Side-chain requirements of a minibinder for a BRO family N-terminal domain

The site on the BRO family N-terminal domain posed a problem of mixed chemistry. Its helices and strands presented many aromatic and aliphatic side chains alongside charged and polar groups, so a binder had to cover nonpolar surface without stranding polar atoms away from water. The starting point was a three-helix minibinder of 63 residues. All structures and binding outcomes here were predicted from models of the interface, not measured.

Target sequence: MNKIKTENWNGYIIRFVEKDGEWWAVAKDVTKAIGLASAKDSVRKMPDKYKGAHKVPTLGGNQEMIVLNEKGLYRLIMRSNKPEAEEFQDWVYEVIKELRQSAGLEGFQIFRMLDKEHQKDAMSKLSRSLRLGTRNNQRIHH

Starting binder sequence: MSKKDEFNDFLLRQFKKDVKDPEPVEIFKELLERMKEYAPDDDSDEVYFKKVLLFLFFAVALS

Here is the predicted structure of the unmutated complex.
């Protein structure tokens, strides 16, 4: 029995399907969220073990869509032209597994609850803080 | 201090609200520093922030 869930991140709806005992995200939803034009083009070179096809309910009926497992998602988001990028991405996966175990997921909850409006407000406050920090660079309190 | 550095410091402060043990905190700090190091040179600060936040969202959502 395949389960489907959706999450809202910063105003973007991201669909997940249960596949082989784990959650896989719809690639198109992710590329839309990070501003990439084509999910298919974005994952073309990705190894097949990180991507798949899955029927996903849409307004036009069930459609076959590209889905990514956790490693595929990290590879897509952290795509880099720098040396050793794949080793870094594998390390990131292992670090997240360790953080889930030792820190618990409650430490990440604040980032999960950000929607478009809260993301916009947080970024605006951060940008103001960064401008003040830059202008006060020579007058650090310490 | 770069905007990415100040952003990473902000995220670390949020993480510390719920995580008191020093080892996970240091691991998270290293994660953020390496994400900055490996970020594509042509990513704007806003794109970098967006990618980091989306990454953290998936770390929670896929658990």
């Amino acid at each position: 029995m395949n389960k489907i869930k959706t999450e809202n991140w910063n105003g973007y709806i991201i669909r997940f399907v249960e596949k082989d005992g784990e959650w896989w995200a719809v690639a198109k939803d992710v590329t839309k969220a990070i501003g990439l034009a084509s999910a298919k083009d974005s994952v073309r070179k990705m190894p097949d073990k990180y991507k798949g096809a899955h029927k996903v309910p849409t307004l036009g009926g069930n459609q076959e869509m590209i889905v990514l497992n956790e490693k595929g998602l990290y590879r897509l988001i952290m795509r880099s032209n720098k040396p050793e990028a794949e080793e870094f991405q594998d390390w990131v996966y292992e670090v997240i597994k360790e953080l889930r175990q030792s820190a618990g997921l409650e430490g990440f909850q604040i980032f999960r609850m950000l929607d478009k409006e809260h993301q916009k407000d947080a970024m605006s406050k951060l940008s103001r803080s960064l401008r003040l920090g830059t202008r006060n660079n020579q007058r650090i309190h310490h | 201090m770069s905007k990415k550095d100040e952003f990473n410091d902000f995220l670390l402060r949020q993480f510390k609200k719920d995580v008191k043990d020093p080892e996970p905190v240091e691991i998270f700090k290293e994660l953020l520093e390496r994400m900055k190091e490996y970020a594509p040179d042509d990513d704007s600060d806003e794109v970098y922030f967006k990618k980091v936040l989306l990454f953290l969202f998936f770390a929670v959502a896929l658990s």

Each design was made from the best binder up to that point, called the parent sequence, and compared with it. Substitutions were always in the binder.

The first design combined Q14->I in helix 1 with A59->L in helix 3. Q14 had rested against target I110 and F111, while A59 had touched target I96 and hydrogen-bonded through its backbone to R100. Predicted affinity fell sharply, and the binder could not be placed reliably. Leucine may have been too long for the space around position 59, although either substitution could have been responsible.

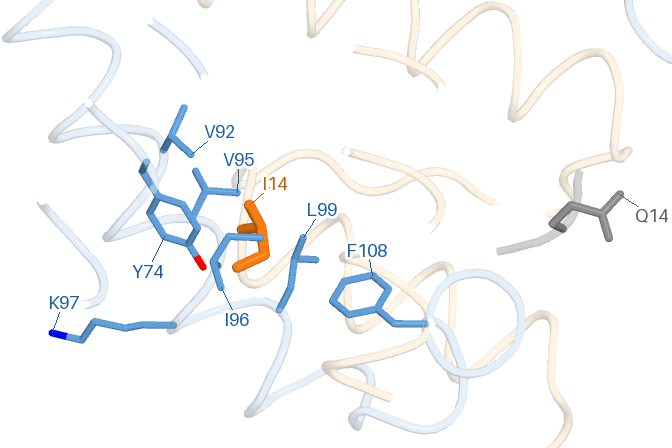
Q14->I overlaid on the parent pose with target V95, L99 and F108; old side chains are gray, new ones orange and target residues blue. In every panel, a dashed line is a polar contact in that particular model; a bond that most other predictions lack is treated as absent in the text.

The next design carried F15->T, L31->H, Y38->N and F57->L. On the target, F15 had contacted F108; L31 had met W91, V92 and V95; Y38 had met S80, E84 and F88; and F57 had covered E7, W9 and F16. The set was predicted to destabilize the complex greatly. No dependable binding geometry emerged, plausibly because all three helices lost nonpolar surface at once.

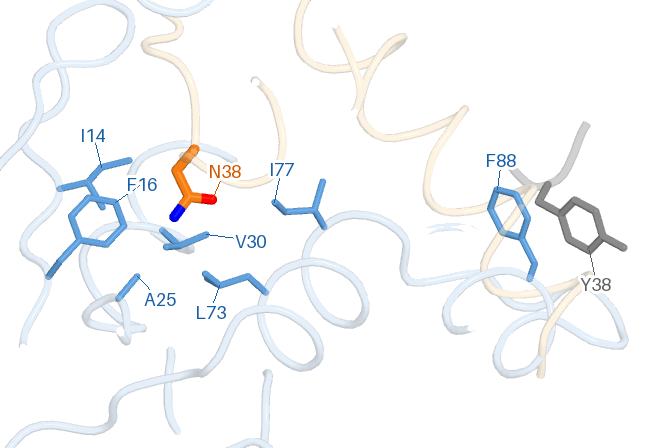
Y38->N overlaid on the parent pose, with target residues including I77 and F88.

F15->A and L56->V shortened side chains that had touched target F108 and F111, respectively. This design was expected to be a weaker binder. Both smaller residues kept their partners but probably covered the rings less fully, and binder L11 shifted from target F111 to I110.

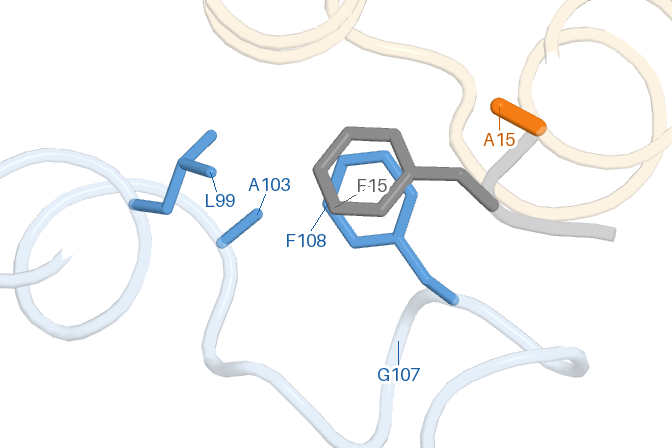
F15->A with target L99, A103, G107 and F108.

At the binder's C-terminal end, F57->V, A59->G, L62->K and S63->E were made together. F57 had lain on target E7, W9 and F16, A59 on I96, L62 on F16, W23 and E70, and S63 on R100. The result was a much poorer predicted binder with no well-defined pose. Lost nonpolar bulk, added charges and a helix-weakening glycine could each have contributed.

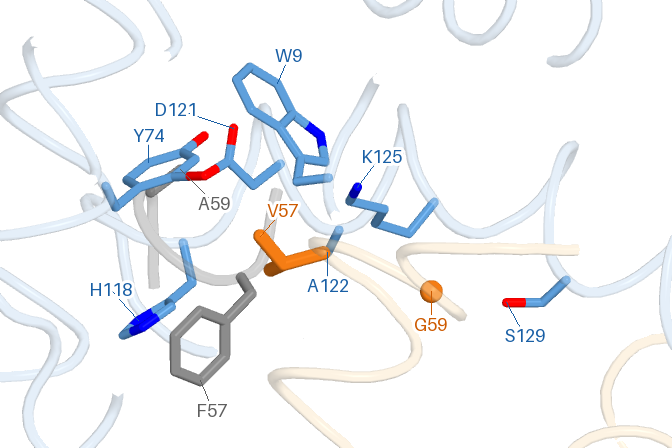
F57->V and A59->G, with target residues including W9 and Y74.

L54->A and F58->A trimmed the middle of helix 3. L54 had contacted target W9 and I77, and F58 had occupied a pocket formed by target I14, F16, A25, V30, L73 and I77. The pair was predicted to be harmful. A54 retained its neighbors, but A58 reached only L73, suggesting a cost for leaving the pocket unfilled.

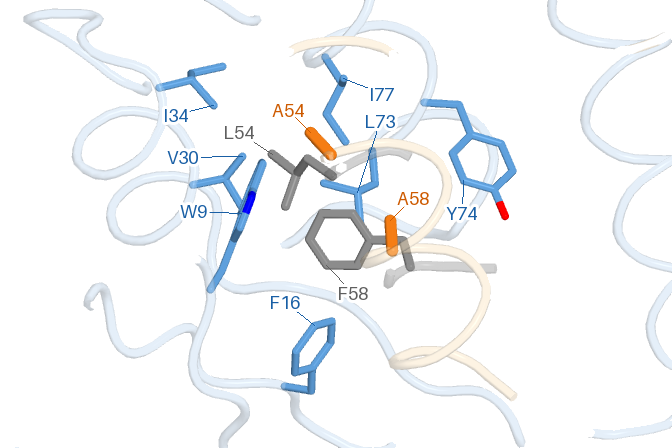
F58->A and L54->A with target W9, F16, V30, L73 and I77.

K3->F and K50->M replaced two lysines with nonpolar residues. K3 had touched target L130, while K50 had lain along target W9 and hydrogen-bonded to the backbone of A33. Predicted affinity dropped steeply, leaving the binder's placement uncertain. Methionine cannot donate lysine's side-chain hydrogen bond, which offered one possible explanation.

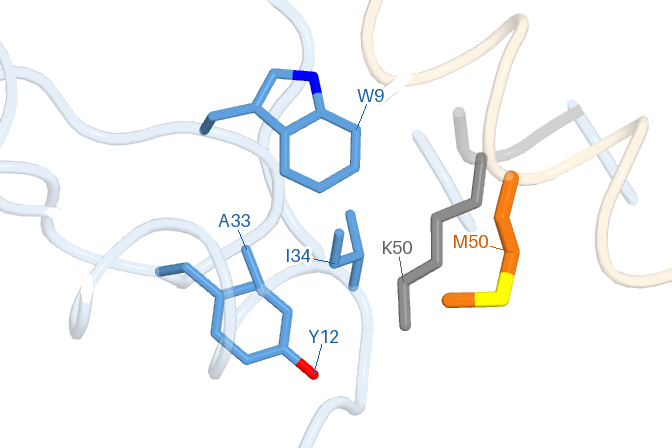
K50->M overlaid on the parent pose, with target W9, Y12, A33 and I34.

The single substitution F15->Y added a hydroxyl to the ring that had contacted target F108. Predicted affinity rose, and this design became the parent sequence. Y15 kept F108, reached target G104 and G107, and hydrogen-bonded to the G104 backbone. Glycines leave the main chain accessible, so tyrosine probably gained a polar partner while preserving aromatic packing, outweighing lost binder contacts with target L99, S102 and A103.

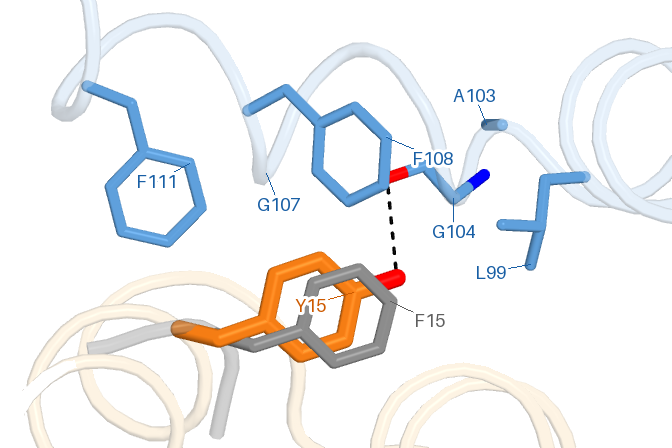
F15->Y with target G104, G107, F108 and F111.

E6->D, E37->W, V52->E and F57->L followed. E6 and V52 had lacked consistent partners, the E37 backbone had bonded to target K82, and F57 had touched target E7, W9 and R112. A far weaker binder was expected, and its orientation was unresolved. Removing the ring from beside target W9, or placing a carboxylate amid the nonpolar residues of helix 3, may have been costly.

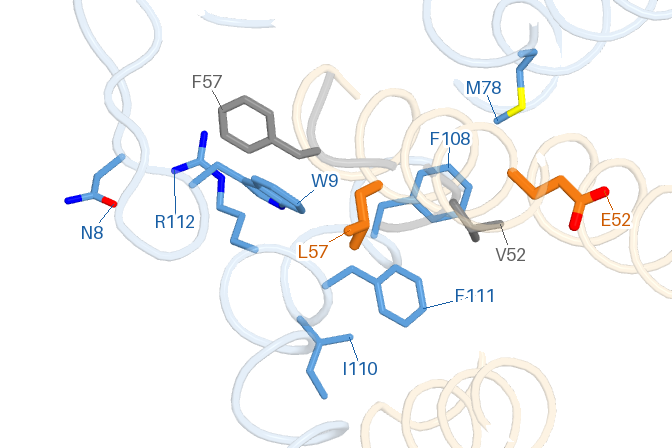
F57->L and V52->E overlaid on the parent pose, with target W9, M78 and R112.

E6->K and L53->K introduced two lysines. E6 had made no lasting target contact, whereas L53 had leaned on target L114. The pair was predicted to stabilize the complex and was carried forward. K53 hydrogen-bonded to target Q119, and binder K50 regained its bond to target A33, which had been absent in the parent. K6 still had no steady partner, making the new polar contact at position 53 the likelier cause, though overall charge could also have mattered.

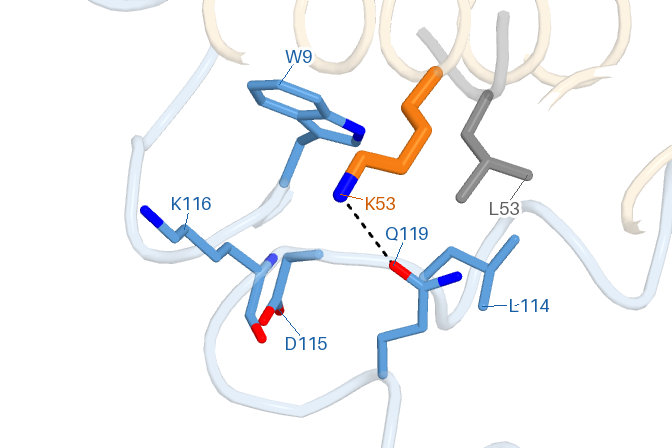
L53->K with target W9, L114, D115 and Q119.

Another design paired A61->Y with L62->K. A61 had only grazed target K5, F16 and R112, and L62 had nestled against target F16, W23 and E70. These substitutions were predicted to be very harmful. Y61 reached target E7 and F16, but K62 kept only E70, and binder K50 and F58 lost target A33 and A25, respectively. Lysine probably suited the aromatic patch poorly, and the bulky tyrosine may have displaced the helix.

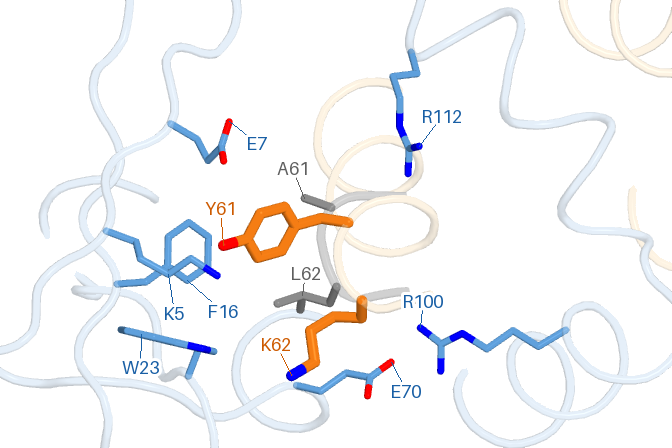
L62->K and A61->Y with target E7, F16, W23 and E70.

L11->W enlarged a residue that had touched target F111, while Y38->Q removed a ring from target A85 and F88. There was a large fall in predicted affinity. W11 found no steady partner, whereas Q38 kept F88 and added a hydrogen bond to target S80. That bond apparently could not offset the lost packing, and the same K50 and F58 contacts disappeared again.

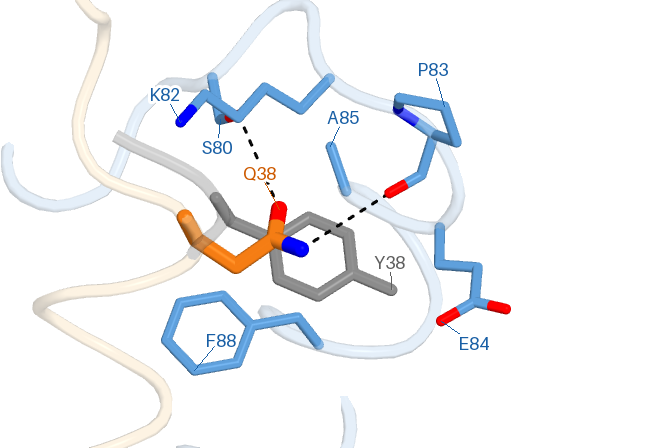
Y38->Q with target S80, A85 and F88.

In helix 2, I27->T accompanied E37->D. I27 had spanned target V95, E98 and L99, and E37 had bonded through its backbone to target K82. The design was a poorer predicted binder. D37 preserved the backbone bond, but T27 touched only L99, pointing to the smaller, more polar threonine as the likely cause.

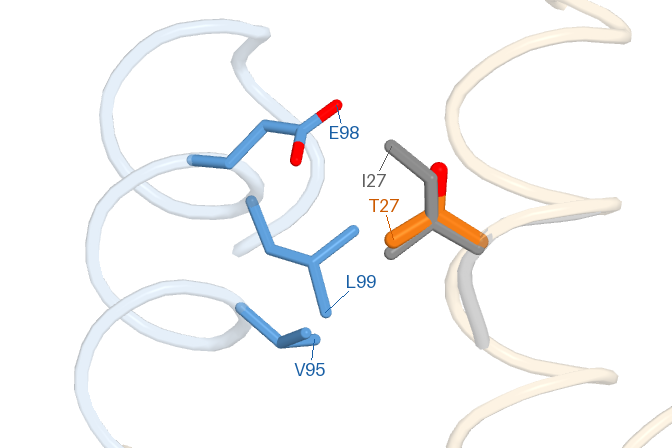
I27->T with target V95, E98 and L99, the parent overlaid on the new pose.

I27->L altered the same contact with target V95, E98 and L99, and A59->V enlarged a residue adjoining target I96 and F108. Together they were predicted to be helpful, and both entered the parent sequence. L27 kept its partners, while V59 additionally reached target Y74 and retained the backbone bond to R100. Binder V19 and F28 recovered target A103 and L99, although Y15 lost its bond to G104. Valine plausibly filled a small cavity, but its effect was not isolated.

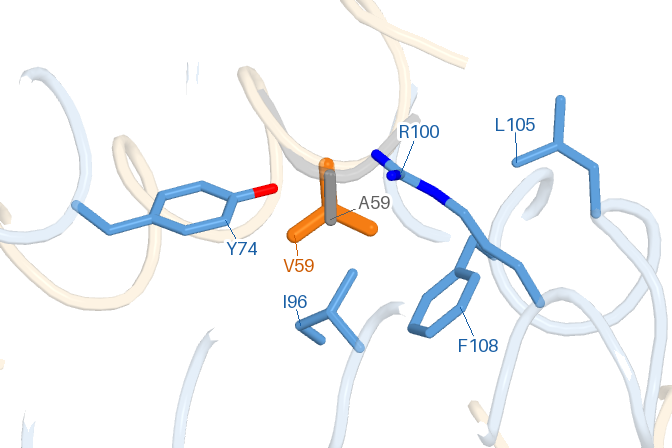
A59->V with target Y74, I96, R100 and F108.

V52->K and V59->M came next. V52 had brushed target M78, and V59 had sat among target Y74, I96 and F108. The complex was predicted to be strongly destabilized, with no trustworthy pose. Methionine, like leucine earlier, may have overfilled the cavity, and position 52 had again received a charge near nonpolar surface.

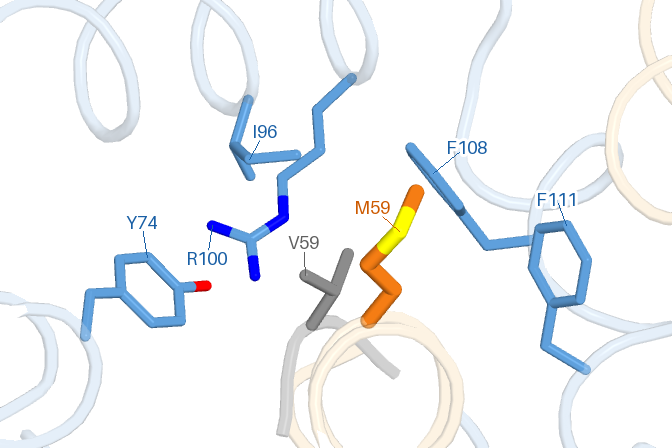
V59->M overlaid on the parent pose, with target Y74, I96 and F108.

Q14->E, D18->H, P24->D and F49->E were then combined. Q14 had touched target I110, D18 had skimmed target E106, G107 and I110, P24 had met target S102, and F49 had lacked a stable partner in this parent. A stronger binder was expected, and all four were retained. E14 contacted target I110 and F111, and H18 settled against E106 and I110. D24 hydrogen-bonded to target S102 while touching L99 and A103, and E49 hydrogen-bonded to target Q119. The new bonds and the removal of an acid near E106 may all have helped.

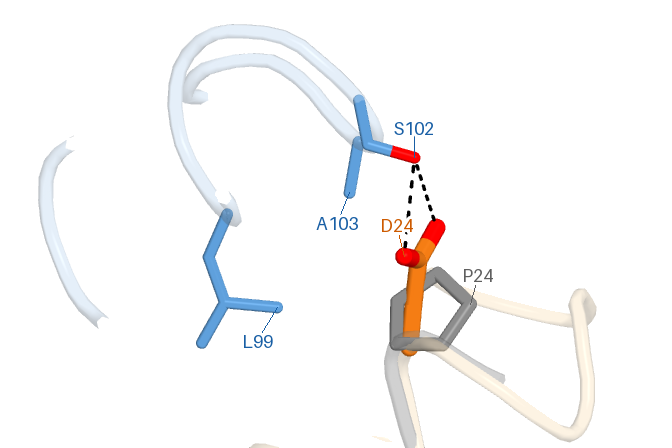
P24->D with target L99, S102 and A103.

L27->I restored isoleucine where leucine had contacted target V95, E98 and L99, and Y38->L replaced a ring that had lain on target S80 and F88. Predicted affinity fell. I27 lacked the E98 contact, while L38 kept F88 and the backbone bond to S80 and also touched target K82. Leucine may have matched F88 less well than an aromatic ring did, but these small contact changes did not settle the cause.

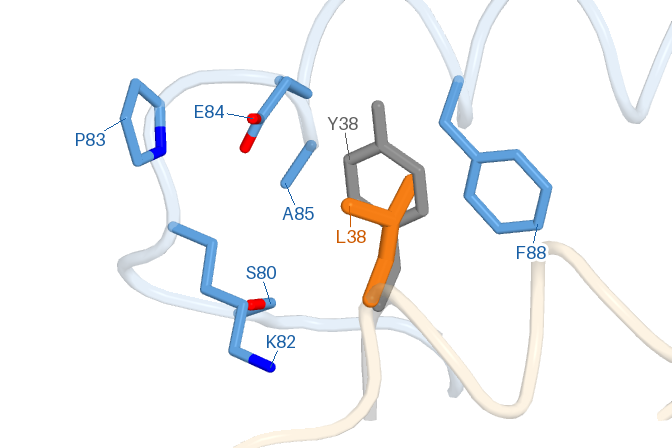
Y38->L with target S80, K82 and F88.

The best design overall carried E6->K, Q14->E, F15->Y, D18->H, P24->D, I27->L, F49->E, L53->K and A59->V. It was a far better predicted binder than the start, with a confidently modeled interface.

Final binder sequence: MSKKDKFNDFLLREYKKHVKDPEDVELFKELLERMKEYAPDDDSDEVYEKKVKLFLFFVVALS

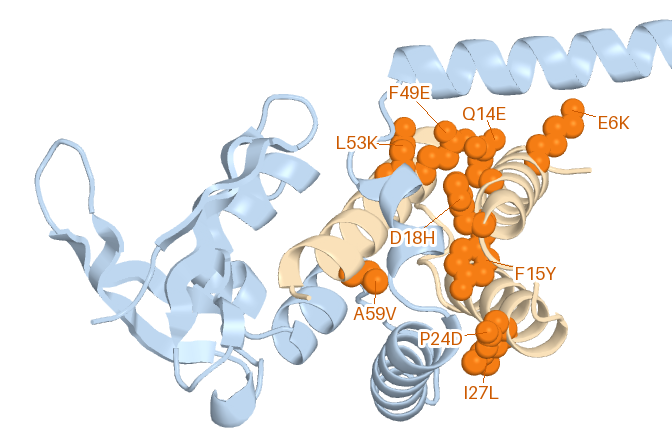
The final complex, with the target pale blue, the binder pale orange and side chains that differ from the start as orange spheres.

The predictions favored a nonpolar core on binder helix 3: F55 against target Y74 and M78, F57 on W9, F58 in the pocket lined by V30 and L73, L62 on F16 and W23, and a compact valine at 59. On helix 2, they favored leucines at 27 and 31 along target V95, and tyrosine at 38 beside F88. On helix 1, they favored L11 on target F111 and tyrosine at 15 on F108, the only substitution tested alone. Around this core, the preferred designs offered hydrogen bonds from binder D24 to target S102, from K50 to the A33 backbone, and from E49 and K53 to Q119. As far as combined substitutions could show, the changes to avoid were shrinking the core aromatic residues, adding bulk at binder positions 11 or 61, exceeding valine's size at 59, removing the lysine at 50, and placing charges at 52 or 62.